The target was an ABM domain-containing protein from bacteria.

Target sequence (residues cited without a prefix): MTITKRVTFIAKEGDEAKMKELLTAMVIPSKAEDGCILYDIYQYENNPRKFMAVETWRDEVALDGHKASAHYAVYKSSYEPFCDSKYSDELEILG

Starting antibody Fv (heavy chain H:, light chain L:, each numbered sequentially): VH: EVKLEESGGGLVQPGGSMKLSCVASGITLSSRLVSWVRQSPEKGLEWVAEIWNKKINYATHYAASVKGRFTISRDDSKSSVYLQMNNLRPEDTGIYYCTTSPPGDLVMDYWGQGTSLTVSS VL: DIVLTQSPASLAVSLGQRATISCRASESIGISSLTFMNWFQQRPGQPPKLLIYAASKLESGVPARFSGSGSGTDFSLNIHPMEEDDTAMYFCQQYSLGSATFGGGTKLEIK

In silico complex, binder last:
């Protein structure tokens, strides 16, 4: 069964542009993965510090492959200096 | 095992054209990002062009020094990537390597042996 | 384009000793972008071979005596202990979406 996740980031004040650049850079590498069905990044219109990634993966193996990827490792080590908080939720697709 | 084999190099006069080929075996090329990198004594290693897989709609990118003159393409049914080079100049002289990257990663983990191009009168 | 400056251009190291090769980037690597810093070995008559990716990650099948480190603009490749088979050219590379550049190379040989 597919796995859908939402990841929310809150950038440090003044680091919004850096967070935006990093999260945007993840889109193409993630979409290139065989098991990636959806990988979209959003910035909130009324809160420039707040970002959301919505991802759908074919199965747990595909998600594990994403987490093991070199681009994921670089991203994970890069965002912490710009980020006040990050949290994620698993979602069920309703339509 | 994994093998990338370049071909098509040789001697060509300035202003001429040449097409390089790269054939892969032992790997599923269709899922990978493929690049051409050239090497000369004067400039060392120089990235030339890349082509992404079908998931990224076969997007291409070129070094500024070759943009408009070179065209990268692929035929996944033949496990092959090509580099069409037009309006060749002496500074294009070098060994041309075909290299691949895992899906979504920006690393060059497999390389061919290279094919030699000489652009000279 | 990001310019990578390697130093030294040539290095001779005794067997069993430490070799250190530096790569300096004209712009900070990986702070606000998804950029890879990679290291390659090239023996005479052979294509480049990936050693290190993402600054410090060892490629499968590469001996543990190779290591990479650094961040921002300053990166290093370390070889310890130096062995005869390590005589080669070494290149750093930055690779970002739609662009890649290589350092000028460092020739490493046995002293």
């Amino acid at each position: 069964m597919t796995i859908t996740k939402r990841v929310t980031f809150i950038a440090k004040e003044g680091d919004e542009a850096k967070m935006k650049e990093l999260l945007t850079a993840m889109v193409i590498p993630s979409k290139a993965e065989d098991g990636c069905i959806l990988y979209d990044i959003y910035q909130y219109e009324n809160n420039p510090r707040k970002f959301m990634a919505v991802e759908t993966w074919r199965d747990e193996v595909a998600l594990d492959g994403h987490k093991a990827s070199a681009h994921y490792a670089v991203y994970k080590s890069s965002y912490e200096p710009f980020c006040d908080s990050k949290y994620s939720d698993e979602l069920e697709i309703l339509g | 095992e994994v093998k990338l084999e370049e071909s098509g190099g040789g001697l060509v006069q300035p202003g001429g054209s040449m097409k390089l080929s790269c054939v892969a075996s032992g790997i599923t090329l269709s899922s990978r990002l493929v690049s051409w990198v050239r090497q000369s004594p004067e400039k060392g290693l120089e990235w030339v062009a890349e082509i992404w897989n079908k998931k990224i709609n076969y997007a291409t990118h070129y070094a500024a020094s070759v943009k408009g003159r070179f065209t990268i393409s692929r035929d996944d049914s033949k496990s092959s990537v090509y580099l069409q080079m037009n309006n060749l100049r002496p500074e294009d002289t070098g060994i041309y390597y075909c290299t691949t990257s895992p899906p979504g990663d920006l690393v060059m983990d497999y390389w061919g042996q290279g094919t030699s191009l000489t652009v000279s009168s | 384009d990001i310019v990578l400056t390697q130093s030294p251009a040539s290095l001779a190291v005794s067997l069993g000793q430490r070799a250190t090769i530096s790569c300096r980037a004209s712009e900070s690597i990986g702070i606000s972008s998804l950029t890879f810093m990679n290291w390659f070995q090239q023996r005479p008559g052979q294509p480049p071979k990936l050693l290190i990716y993402a600054a410090s990650k060892l490629e499968s099948g590469v001996p543990a005596r190779f290591s990479g480190s650094g961040s921002g603009t300053d990166f290093s490749l370390n070889i310890h202990p130096m062995e005869e088979d390590d005589t080669a050219m070494y290149f750093c590379q930055q690779y970002s979406l739609g662009s890649a550049t290589f350092g000028g190379g460092t020739k490493l040989e046995i002293k």

None of these binders was made or assayed; all structures and binding effects are predictions.

## Variant 1: L:Y53R + L:L97S

The complex bearing L:Y53R + L:L97S was predicted to be much looser than with the running best, the starting design. Framework residue L:Y53 had packed against A70, and L:L97 in CDR-L3 against A25 and P29. The variant could not be placed reliably. Polar replacements may have suited these nonpolar surfaces poorly, although neither change was isolated.

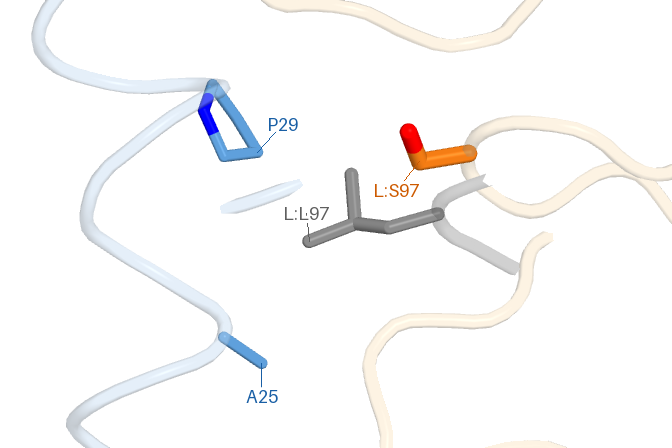
L:L97S beside A25 and P29, with the old side chain gray, the new one orange and target residues blue. Each close-up shows one of several predicted models, with close polar atoms joined by dashes; the discussion ignores those that don't recur across predictions.

## Variant 2: H:K55M + H:G104D

For H:K55M + H:G104D, the prediction was much poorer binding. H:K55 in CDR-H2 had contacted A32 and E33 and hydrogen-bonded to the C36 backbone, while the backbone of H:G104 in CDR-H3 had bonded to H71. Methionine lacks lysine's amino group and aspartate adds bulk and charge, but no dependable model emerged to separate their effects.

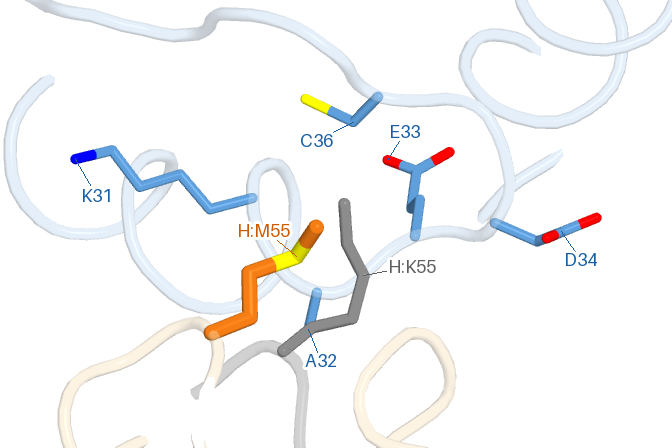
H:K55M with K31, A32, E33, D34 and C36.

## Variant 3: H:N53D

The predicted outcome of H:N53D for target engagement was a loss. Asparagine in CDR-H2 had hydrogen-bonded to the A32 backbone, which aspartate only grazed, plausibly because a carboxylate cannot donate to a carbonyl. H:K55 shifted its backbone bond from C36 to A32, and L:L34 lost contact with H71.

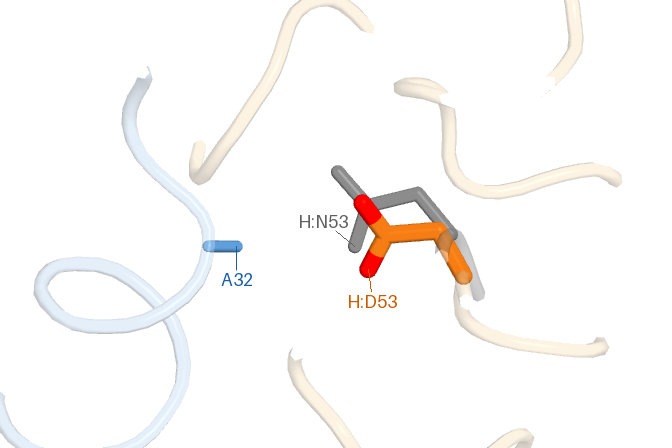
H:N53D next to A32.

## Variant 4: L:I31L

Computationally, the binder carrying L:I31L bound comparably to the running best. Both isomers packed against F82 from CDR-L1, suggesting that the branching pattern mattered little. Elsewhere, H:P103 gained contact with A32 and L:L34 lost H71. The change was not kept.

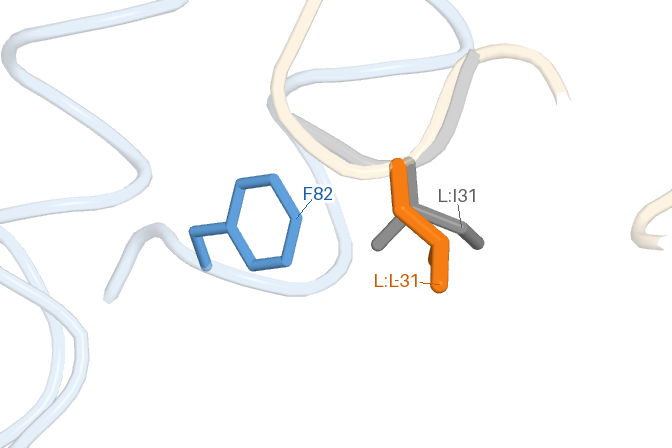
L:I31L next to F82.

## Variant 5: H:I56V + L:G30P

The complex bearing H:I56V + L:G30P was predicted to be tighter, and this variant became the running best. In CDR-H2, the shorter valine kept A32 but gave up I28 and K31. In CDR-L1, glycine had brushed S78, whereas proline made no persistent contact. H:P103 gained E33 and H:D105 gained S69, while L:L34 lost H71 and L:L97 lost P29. Proline may have stiffened its loop, but neither change could be credited alone.

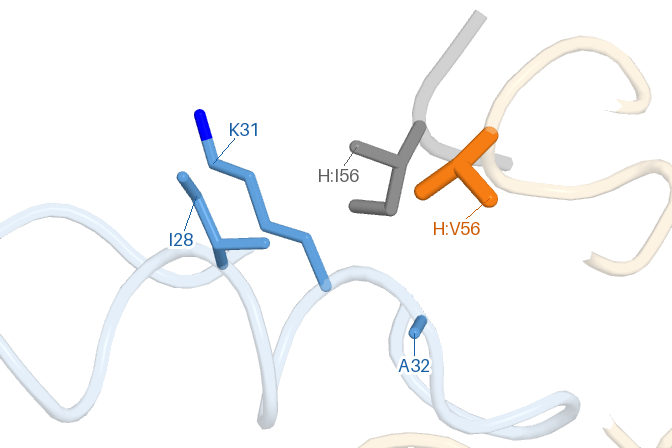
H:I56V with I28, K31 and A32.

## Variant 6: H:P103V + L:Y53D

For H:P103V + L:Y53D, modelled binding was far poorer. Position H:103 in CDR-H3 traded E33 for A32, and L:D53 lost the tyrosine's contact with A70. H:D105 also lost its packing on S69 and A70 and its bond to the A70 backbone. New contacts from H:W52 to P29 and H:V56 to I28 apparently did not compensate.

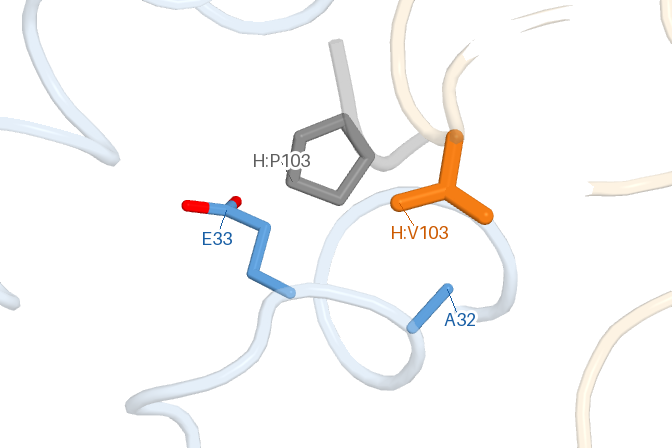
H:P103V with A32 and E33.

## Variant 7: H:D105L

H:D105L brought a large predicted loss in target engagement. This CDR-H3 aspartate had packed against S69 and A70 and hydrogen-bonded to the A70 and H71 backbone and the H71 side chain. Leucine, similarly shaped but nonpolar, yielded no reliable complex, implicating the carboxylate.

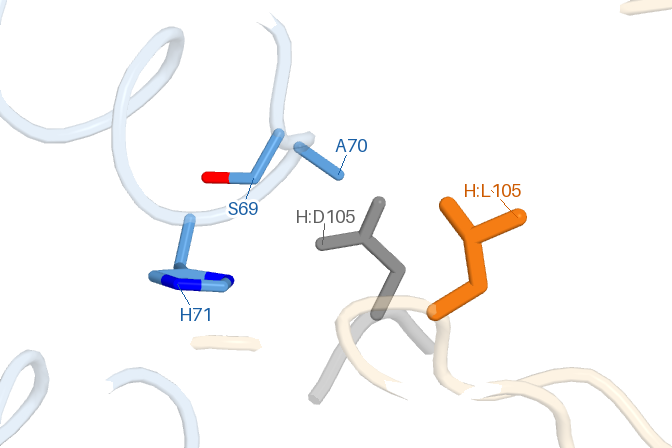
H:D105L with S69, A70 and H71.

## Variant 8: H:G104D

Computationally, the binder carrying H:G104D bound much less favorably than the running best. Glycine's backbone had bonded to H71, and the aspartate variant found no well-defined position on the target. A side chain may have crowded the interface or distorted the loop. This change alone could therefore have accounted for variant 2.

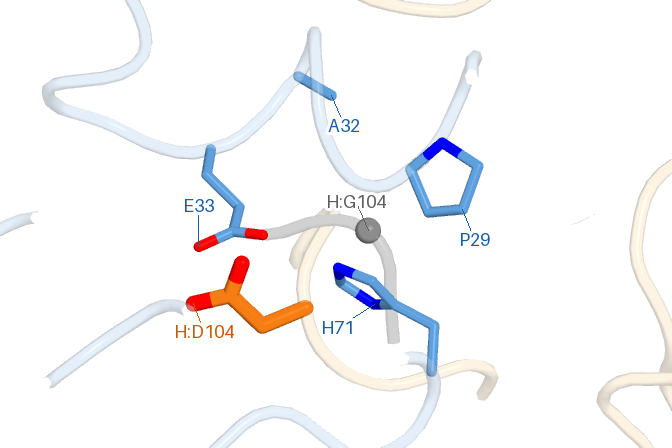
H:G104D with P29, A32, E33 and H71.

## Variant 9: H:D105E

The complex bearing H:D105E was predicted to be far looser than with the running best. Glutamate preserved the packing on S69 and A70 and the A70 backbone bond, but lost the bonds to both the backbone and side chain of H71. Charge alone seemed insufficient: the extra methylene probably misplaced the carboxylate.

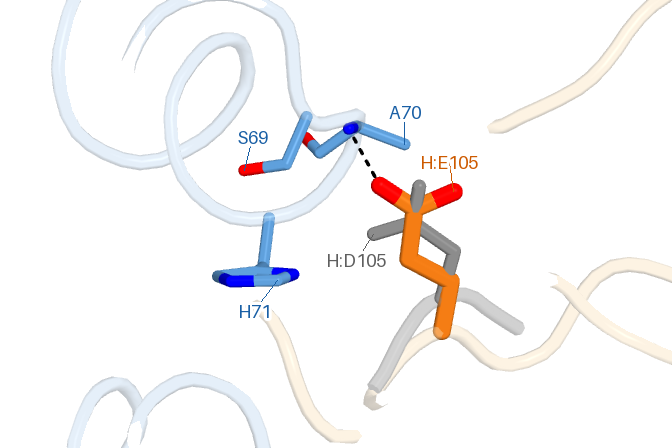
H:D105E with S69, A70 and H71.

## Variant 10: H:D105G + L:S33I

For H:D105G + L:S33I, the prediction was sharply poorer binding. H:G105 lost aspartate's hydrogen bonds and only skimmed A70. L:S33 in CDR-L1 had contacted A25 and H71 and bonded to the H71 backbone; isoleucine merely brushed V74. The H:G104 bond to H71 and the L:Y53 contact with A70 also disappeared. Losing these anchors presumably outweighed new CDR-H2 contacts with I28, P29 and K31.

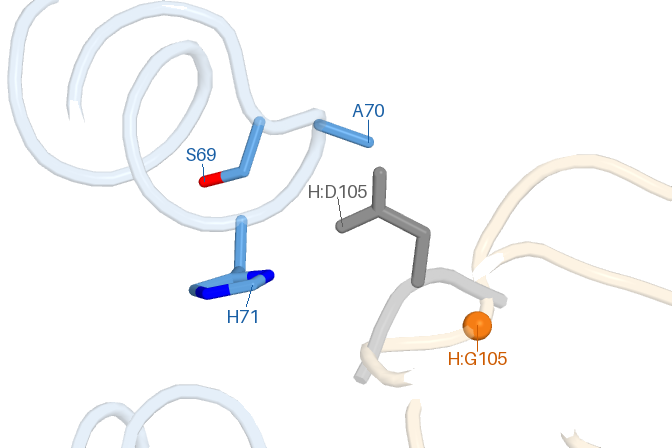
H:D105G with S69, A70 and H71.

## Variant 11: L:L34R

L:L34R left predicted target engagement essentially unchanged and was not kept. Leucine in CDR-L1 had packed against A25 and P29; arginine retained only A25, while L:S33 gained M26. Arginine's aliphatic stem may have substituted adequately against the alanine.

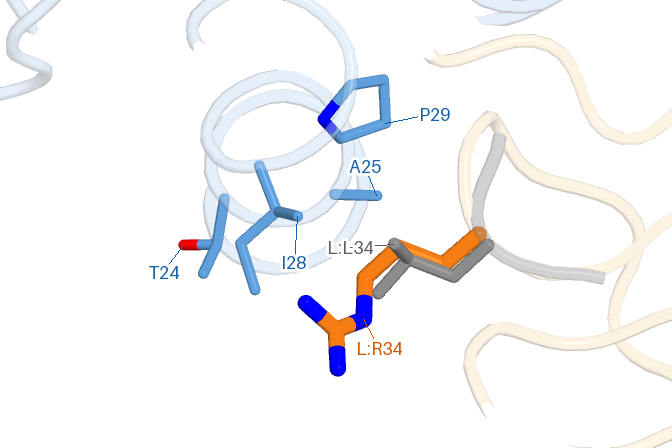
L:L34R with T24, A25, I28 and P29.

## Variant 12: H:S31G + L:Y53D

Computationally, the binder carrying H:S31G + L:Y53D compared unfavorably with the running best. The marginal contact of H:31 in CDR-H1 moved from D34 to A32, and L:D53 only grazed A70. CDR-H2 gained contacts with P29, K31 and A32, but H:P103 lost E33 and H:D105 lost S69. As in variant 6, removing the ring from A70 was a plausible but unisolated cause.

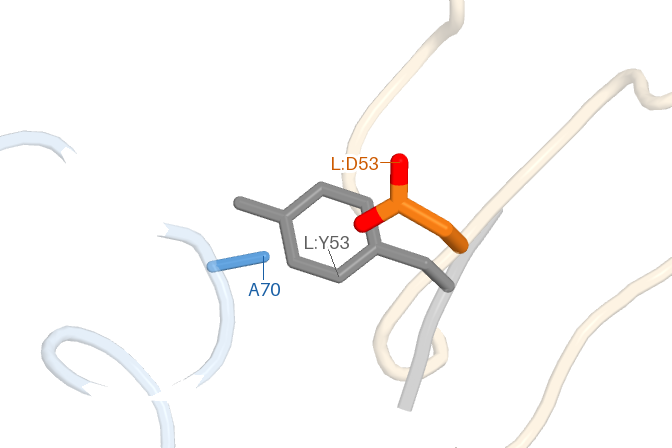
L:Y53D next to A70.

## Variant 13: L:L34A

The complex bearing L:L34A was predicted to be tighter, making this variant the running best. Alanine kept A25 and released P29, with no new contacts. Arginine had also released P29 without benefit, so the contacts did not explain the gain. A small side chain may simply have fitted more easily against the target helix.

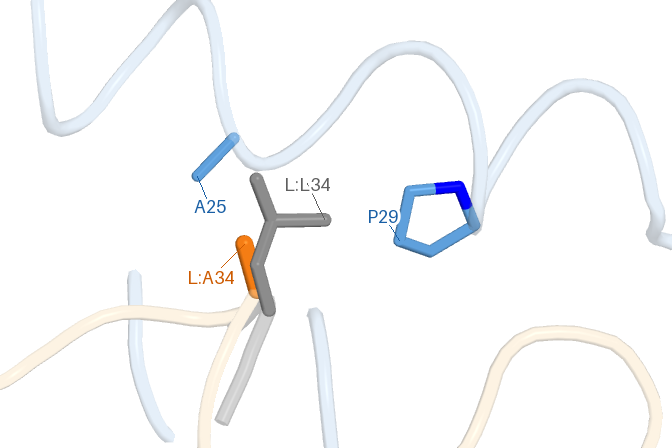
L:L34A with A25 and P29.

## Variant 14: H:G104M + L:K57M

For H:G104M + L:K57M, modelled binding was much poorer. H:M104 packed against P29 and A32 but lost the backbone bond to H71, and H:W52 lost A32. In CDR-L2, L:M57 retained A73 and V74 but not lysine's hydrogen bond to S77. Added nonpolar contact apparently could not replace the polar interactions.

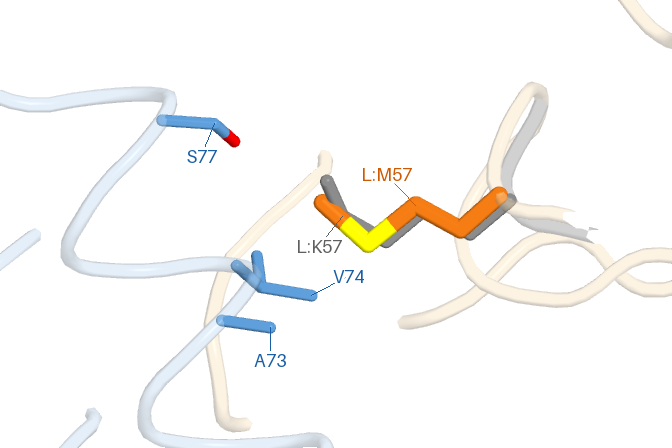
L:K57M with A73, V74 and S77.

## Variant 15: L:I31L

On the updated running best, L:I31L again made no appreciable difference to predicted engagement and was not kept. Isoleucine now only brushed L22, V74 and S78, and leucine only L22. H:K55 gained K31 and L:S33 gained M26, while L:K57 lost its S77 bond, suggesting that this bond was not essential.

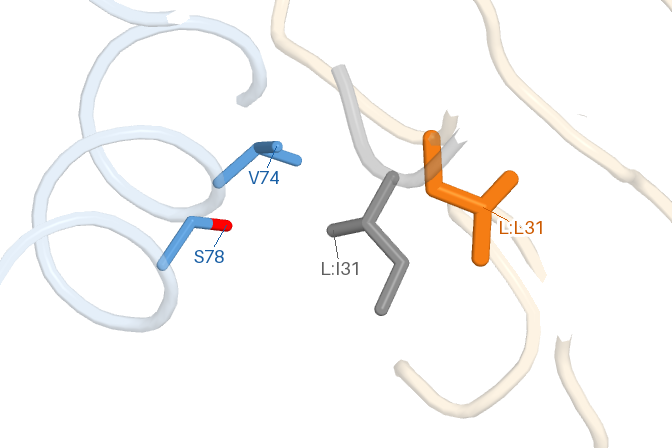
L:I31L with V74 and S78.

## Variant 16: L:S32F + L:A34T

Computationally, the binder carrying L:S32F + L:A34T bound less favorably than the running best. L:S32 in CDR-L1 had lightly touched A25 and V74, whereas phenylalanine packed against E21 and L22. L:T34 kept A25 and restored the P29 contact. The added contacts did not explain the decline, although extra bulk at either position may have strained the fit.

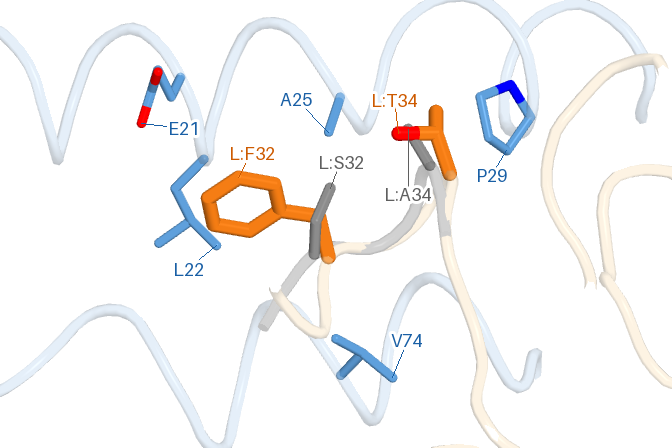
L:S32F + L:A34T with E21, L22, A25, P29 and V74.

## Variant 17: H:P103Y + L:F36S

The complex bearing H:P103Y + L:F36S was predicted to be much looser. H:Y103 extended proline's E33 contact to A32 and D34, while serine in CDR-L1 lost the phenylalanine's packing on A70 and V74. H:G104 lost its H71 bond and H:D105 lost S69, although H:K55 gained a K31 backbone bond and L:S33 gained M26. A displaced CDR-H3, the missing ring or both may have been responsible.

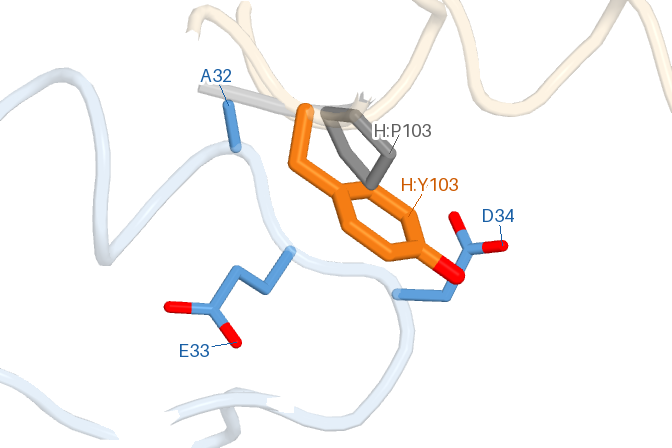
H:P103Y with A32, E33 and D34.

## Variant 18: H:G104Y

For H:G104Y, the prediction was far poorer binding. Replacing the glycine whose backbone bonded to H71 left no credible model of the complex. Acidic, aliphatic and aromatic replacements had now all accompanied large losses, suggesting a need for glycine's small size or backbone flexibility.

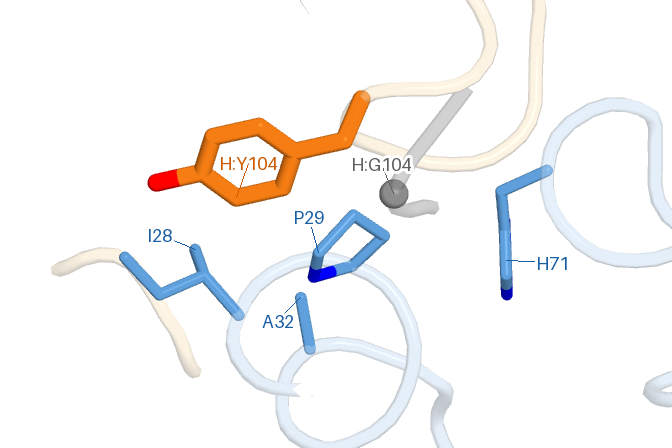
H:G104Y with I28, P29, A32 and H71.

## Final design and target preferences

The best design was variant 13, carrying H:I56V + L:G30P + L:L34A. It had a confidently modelled interface and was predicted to bind far better than the starting design.

Final sequence: VH: EVKLEESGGGLVQPGGSMKLSCVASGITLSSRLVSWVRQSPEKGLEWVAEIWNKKVNYATHYAASVKGRFTISRDDSKSSVYLQMNNLRPEDTGIYYCTTSPPGDLVMDYWGQGTSLTVSS VL: DIVLTQSPASLAVSLGQRATISCRASESIPISSATFMNWFQQRPGQPPKLLIYAASKLESGVPARFSGSGSGTDFSLNIHPMEEDDTAMYFCQQYSLGSATFGGGTKLEIK

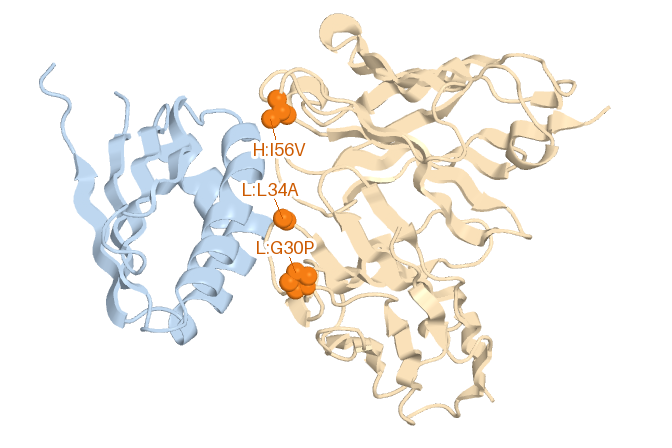
The final complex, with the target pale blue, the binder pale orange and side chains differing from the start as orange spheres.

The predictions favored precise hydrogen bonding around H71 and the adjacent A70 backbone. This called for glycine at H:104 and aspartate at H:105, supported by serine at L:33. At the A32–C36 stretch, asparagine was preferred to aspartate at H:53, while H:W52, H:V56 and H:P103 supplied packing and H:K55 bonded to the C36 backbone.

Aromatic L:F36 and L:Y53 covered A70, L:K57 reached A73, V74 and S77, and L:L97 contacted I28, although none was changed in isolation. Against A25, the predictions favored alanine at L:34 over leucine or arginine, while L:31 accepted either isoleucine or leucine. They argued against adding a side chain at H:104, lengthening or removing the H:105 carboxylate, and gaining bulky contacts at the expense of the hydrogen bonds to H71.